User: Which surface of the target, a DUF2384 domain-containing protein from Nocardioidaceae, does this nanobody cover?

Target: MPVNELAELLRPFWSEEKVCRELALAEHELRDLEAHDDILALPTSDPTPVNIYPVEQFERADGRVRVRPALQAVFRELRATDRWTVAIAALRTAAPELDDRTPLDAARDGVAPERLAAYARRLAAEWR

Starting nanobody: EVQLVESGGGLVQAGGSLRLSCVASGITIRRALLAWYRQPPGNERDWVATIFDDLTLYADSVKGRFTVSRDNAKNTLYLQMNSLEPEDTATYYCWDEMRKIWGQGTLVTVSS

Predicted complex (target, then binder):
Amino acid sequence: MPVNELAELLRPFWSEEKVCRELALAEHELRDLEAHDDILALPTSDPTPVNIYPVEQFERADGRVRVRPALQAVFRELRATDRWTVAIAALRTAAPELDDRTPLDAARDGVAPERLAAYARRLAAEWR
Amino acid sequence: EVQLVESGGGLVQAGGSLRLSCVASGITIRRALLAWYRQPPGNERDWVATIFDDLTLYADSVKGRFTVSRDNAKNTLYLQMNSLEPEDTATYYCWDEMRKIWGQGTLVTVSS
Repeated sequence: MPVNELAELLRPFWSEEKVCRELALAEHELRDLEAHDDILALPTSDPTPVNIYPVEQFERADGRVRVRPALQAVFRELRATDRWTVAIAALRTAAPELDDRTPLDAARDGVAPERLAAYARRLAAEWR
Repeated sequence: EVQLVESGGGLVQAGGSLRLSCVASGITIRRALLAWYRQPPGNERDWVATIFDDLTLYADSVKGRFTVSRDNAKNTLYLQMNSLEPEDTATYYCWDEMRKIWGQGTLVTVSS
């Protein structure tokens, strides 16, 4: 897995501290989001890995920062998949099923979370 | 059963070209995360190129000279290698990232 090349493609990132500050989360709340695949956390390649968080997964809604609900639907369906692969699939890979948009762009356009989940399920099935 | 089988390796002079093939069976490659790696004699496997849907990535050492592509109808991954250098001499492997499956490899020897 070419983690460094993928990181250059996926910039920018927030640190855990930045995520907690921007989303107004306690540390245990961030861990809960991660445990339920409600946030995309990417482990660095360092000997003691830390998580970095692609900024594009976040949106500002009603004056608050949150993870895009439509992308959460994708993350959950791909829970068995390597997190860097999920990042590329969700943020950089256009699909005919999404009218040649990435899941991120589809989410920005207001495509329903259910449609993105259905796409992600089909993608996961193709990888099995 | 999933298998990846490489072919197209051989002896070529520096400056020459080769096209490697990796035929997949037991899977559909259309949206597989596939890569080419190479192992120079006596060295570790090095990443060469990745393809995932319409995304392609290349190692700096091959950028501009190598092109990864696929033919979904033939369920085949390709590596077009142009402007070959002696340093490109290696056994080339295709890799399915999701299934953690290697092909058997195809030897490329670039003579000066």

Advisor: It covers the target's N-terminus, a helical patch around Thr85, Ile88 and Ala89, and the C-terminal end around Glu126 and Trp127. Numbering runs sequentially along each chain, without an antibody scheme. All structures and binding effects here are computed, not measured.

User: The binder's Thr50 grazes target Pro2, while its Phe52, also in CDR2, rests against Ile88, Ala89, Thr93 and Trp127. Does Thr50Leu with Phe52Glu sacrifice binding strength?

Advisor: Yes, predicted strength falls sharply, and no reliable pose emerges. A charge in that largely nonpolar patch is a plausible cause, but this variant cannot separate the swaps.

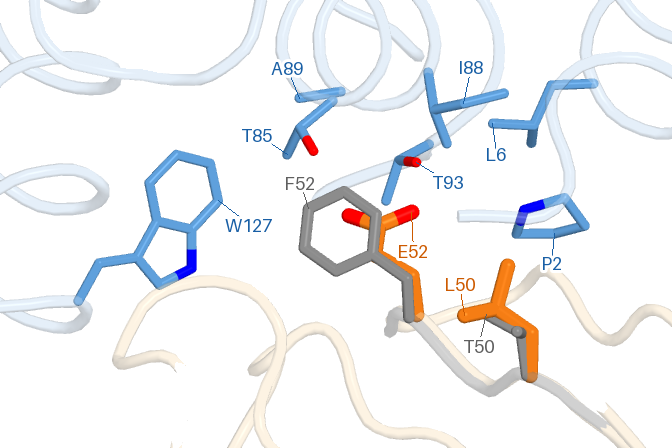
Thr50Leu and Phe52Glu near target Pro2, Ile88 and Trp127, with old side chains gray, new ones orange and target residues blue. Only one of the repeated predictions is pictured each time, with dashes for its possible hydrogen bonds; the text counts only contacts that most of the models share.

User: Does Phe52Glu alone, replacing the ring against target Ile88 and Trp127, cost us anything?

Advisor: Yes, much of the predicted binding is lost, again without a credible pose. This swap suffices, probably because burying a carboxylate strips away its water and offers little in return.

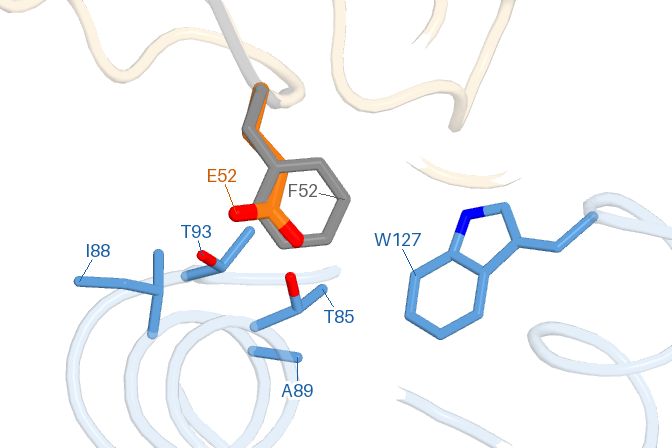
Phe52Glu beside target Ile88, Ala89 and Trp127.

User: Phe52Ile keeps that same contact nonpolar. Is it a stronger binder than the best design so far, or a weaker one?

Advisor: A far weaker one in the prediction, with no dependable placement. Hydrophobicity alone seems insufficient: a smaller, branched side chain probably cannot span the patch as the flat ring does.

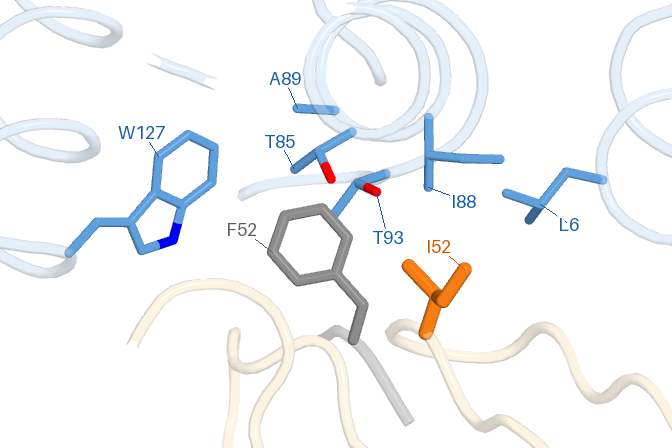
Phe52Ile among target Ile88, Ala89, Thr93 and Trp127.

User: The binder's Asp54, in CDR2, has no lasting target contact. Should Asp54Leu go into affinity maturation?

Advisor: No; it is predicted to undermine binding. Leucine finds no steady partner either, and the binder's Phe52 loses target Thr93. Aspartate may help shape the loop, but the contacts leave the cause unclear.

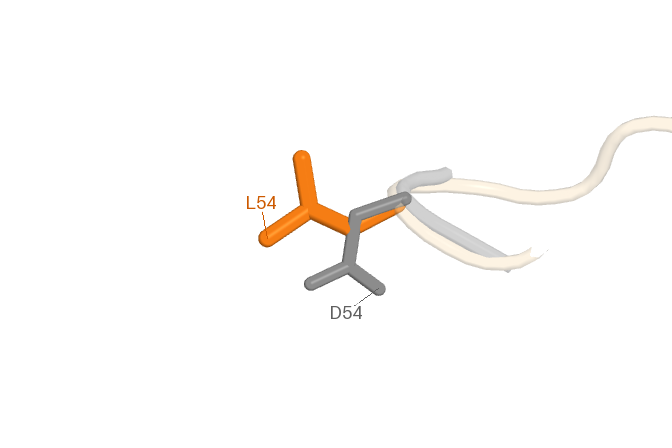
Asp54Leu, with no target residue near enough to draw.

User: In CDR1, the binder's Leu33 leans on target Thr85. What is the verdict on Leu33Phe: tighter, looser or the same?

Advisor: About the same, as modelled. The ring keeps Thr85 and reaches target Met1, while the binder's Leu57 picks up Leu9. There seems to be room for a ring, without a clear benefit, so the starting design stays.

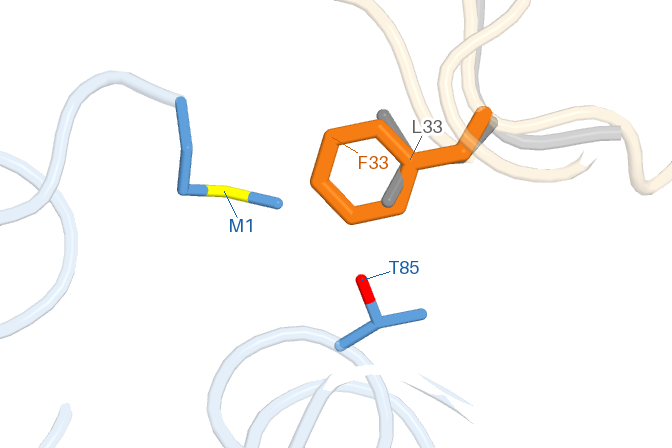
Leu33Phe with target Met1 and Thr85.

User: The binder's Arg99, in CDR3, lies against target Trp127 and hydrogen-bonds to the backbone of Glu126 and Trp127. Does Arg99Leu strengthen the hold?

Advisor: No, predicted binding gets much weaker, and the pose becomes uncertain. Leucine's side chain cannot donate hydrogen bonds, so the grip on the end of that helix probably goes.

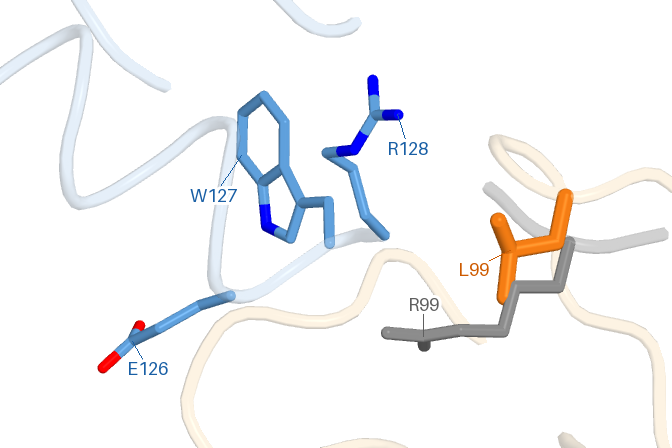
Arg99Leu near target Glu126, Trp127 and Arg128.

User: The binder's Glu97, in CDR3, touches target Met1. Does Glu97His, paired with Phe52Glu at the Ile88 patch, sacrifice strength?

Advisor: Yes, a great deal by prediction, leaving no trustworthy pose. Phe52Glu does that by itself, so we learn only that histidine does not rescue it.

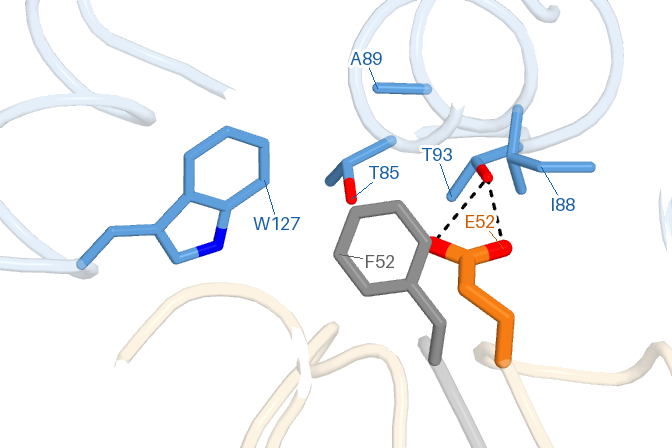
The Phe52Glu swap of this pair, beside target Ile88, Ala89 and Trp127.

User: The binder's Ala32, in CDR1, just brushes target Trp127, one of Phe52's partners. Does Ala32Gly with Phe52Val cost us anything?

Advisor: Yes, predicted binding drops, and the binder shifts. Valine meets target Leu9 and Arg92, and glycine skims Thr93. Contacts form with Pro96, Ile88 and Met1, but the binder's Arg31 loses Leu123 and its backbone hydrogen bond to Trp127, and its Leu33 leaves Thr85. Losing the ring may let the binder slide, though glycine's flexibility could contribute.

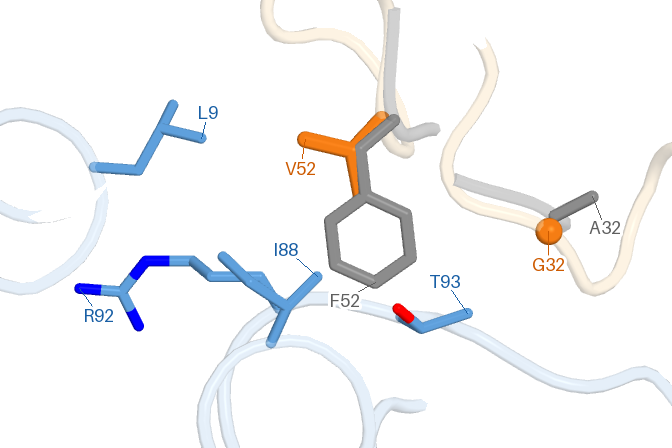
Ala32Gly and Phe52Val with target Leu9, Ile88, Arg92 and Thr93.

User: The binder's Met98, in CDR3, nestles against target Thr81, Thr85 and Trp127. Is the Met98Trp variant stronger or weaker?

Advisor: Weaker, according to the prediction. Tryptophan keeps Thr85 and Trp127 but misses Thr81, and the binder's Arg99 loses its hydrogen bond to the Glu126 backbone. The rigid bulk probably fits less well than flexible methionine.

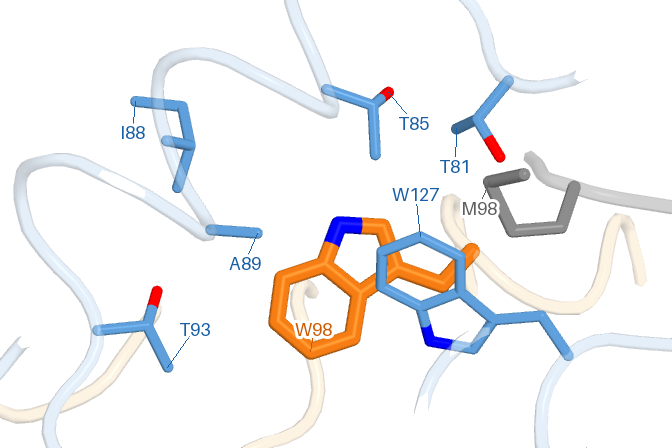
Met98Trp near target Thr81, Thr85 and Trp127.

User: The binder's Arg31, in CDR1, forms salt bridges with the target's Glu97 and Glu126, touches Leu123 and makes a backbone hydrogen bond with Trp127. Should Arg31Thr go forward?

Advisor: No; it is expected to undermine binding severely, and no convincing pose remains. Threonine is short and neutral, so it presumably cannot bridge the two acids.

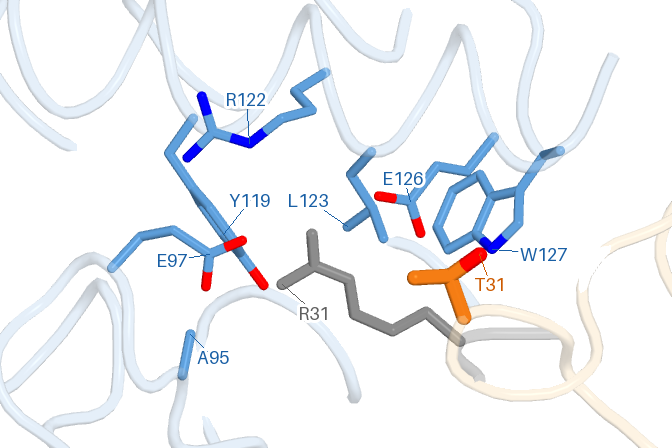
Arg31Thr near target Glu97, Leu123, Glu126 and Trp127.

User: Next door, the binder's Arg30 only grazes target Glu126. Is Arg30Ser tighter, looser or the same?

Advisor: Looser, as computed. Serine makes no persistent contact. Arginine may offer longer-range attraction to this acidic area, which so faint a contact would understate.

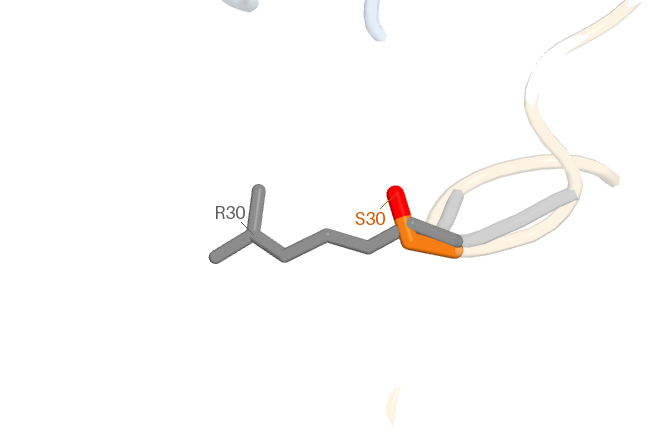
Arg30Ser, with no target residue within drawing range.

User: The binder's Leu55, in CDR2, sits against target Leu9 and Ile88. Does Leu55Asp strengthen the hold?

Advisor: No, modelled binding gets far weaker, with no reliable pose. Two hydrocarbon side chains likely make poor neighbours for a short, charged one.

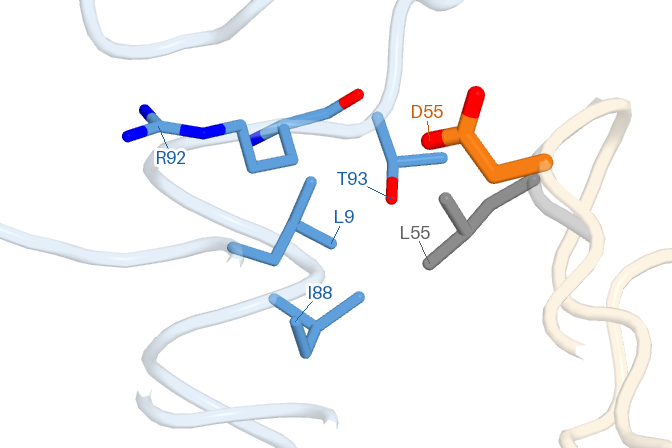
Leu55Asp beside target Leu9, Ile88 and Arg92.

User: Further along CDR2, the binder's Leu57 touches target Leu6. Does Leu57Val sacrifice strength?

Advisor: Yes, predicted strength declines. Valine contacts Leu9 instead of Leu6, suggesting that leucine's extra length matters along this helix. The starting design remains the best design so far.

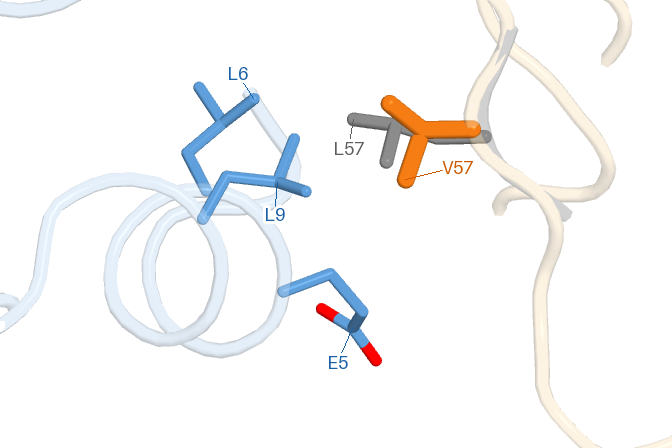
Leu57Val alongside target Glu5, Leu6 and Leu9.

User: The binder's Leu33 meets target Thr85, and its Leu55 meets Leu9 and Ile88. Does combining Leu33Phe with Leu55Ile cost us anything?

Advisor: No, it gains predicted binding and becomes the best design so far, so both swaps carry forward. Phe33 again touches Met1 and Thr85, and the binder's Leu57 adds Leu9. Ile55 only lightly brushes Leu9, Ile88, Arg92 and Thr93. Since Leu33Phe alone changes little, the gain may come from isoleucine or from the pairing; the contacts do not explain it.

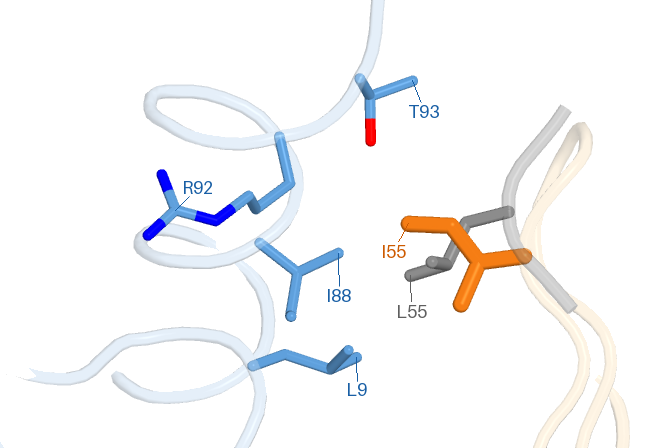
The Leu55Ile swap of this pair, with target Leu9, Ile88, Arg92 and Thr93.

User: In that design, the binder's Glu97 touches target Met1 and lies near Asp82, another acid. Is Glu97His stronger or weaker than the best design so far?

Advisor: Stronger by prediction, so it is kept. Histidine retains Met1 and hydrogen-bonds to Asp82, although the binder's Phe52 loses Thr93. Trading charge repulsion for a hydrogen bond probably accounts for the gain.

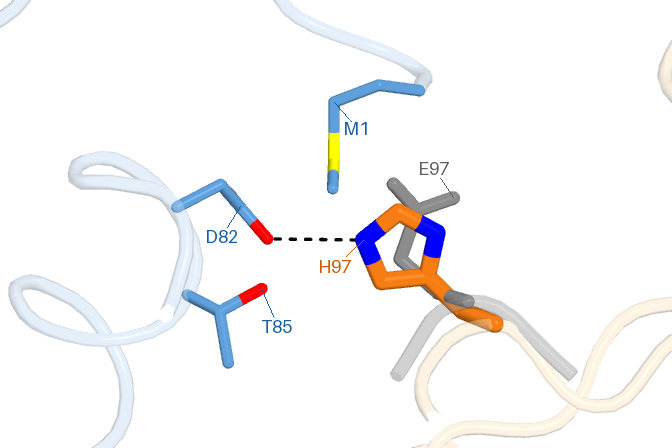
Glu97His with target Met1, Asp82 and Thr85.

User: The binder's Thr50 still makes only glancing contact with target Pro2. Should Thr50Leu join the swaps already kept?

Advisor: Yes; it is predicted to boost binding, and it carries forward. Leucine settles against Pro2, likely because a longer nonpolar side chain reaches the proline ring better. Its earlier pairing with Phe52Glu may have masked this benefit.

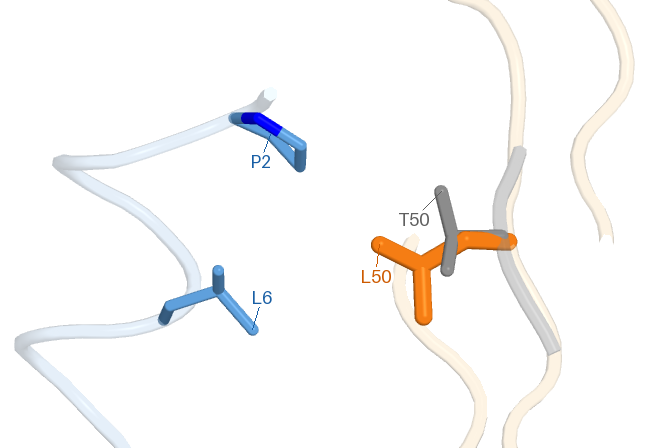
Thr50Leu near target Pro2 and Leu6.

User: Which design comes out best overall?

Advisor: The one carrying Leu33Phe, Thr50Leu, Leu55Ile and Glu97His. Its predicted binding is far better than the start's, and its interface is modelled with confidence.

Final design: EVQLVESGGGLVQAGGSLRLSCVASGITIRRAFLAWYRQPPGNERDWVALIFDDITLYADSVKGRFTVSRDNAKNTLYLQMNSLEPEDTATYYCWDHMRKIWGQGTLVTVSS

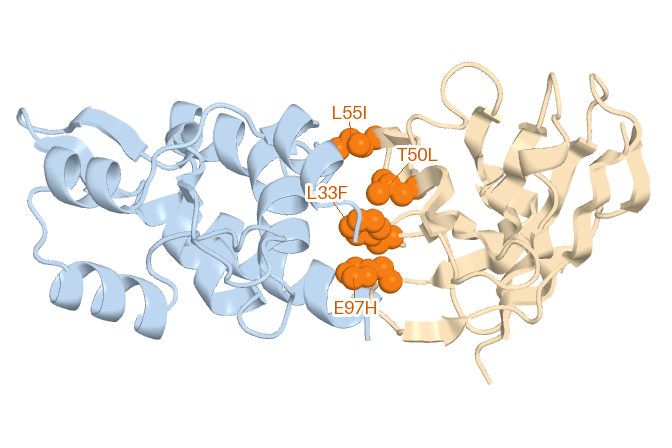
The whole final complex, with the target pale blue, the binder pale orange and the changed side chains as orange spheres.

User: What does this target want from a binder?

Advisor: The predictions favor an aromatic ring at binder position 52, against target Ile88, Ala89 and Trp127. They favor arginines at 31 and 99, the first bridging the target's Glu97 and Glu126, the second holding the Glu126 backbone and Trp127. Flexible methionine suits position 98, beside Thr81 and Thr85.

Toward the target's N-terminus, they favor nonpolar side chains: the binder's framework Trp47 and its Leu50 on Pro2, its Leu57 along Glu5, Leu6 and Leu9, and its Phe33 on Met1 and Thr85. Phe33 is favored together with Ile55, which ends up against target Arg92. Binder position 97 does better with histidine, a hydrogen-bond partner for Asp82, than with an acid.

They disfavor acids at binder positions 52 and 55, smaller side chains at 52 and 57, tryptophan at 98, and giving up either anchoring arginine. Even the binder's Arg30 and Asp54, with little or no direct contact, appear worth keeping.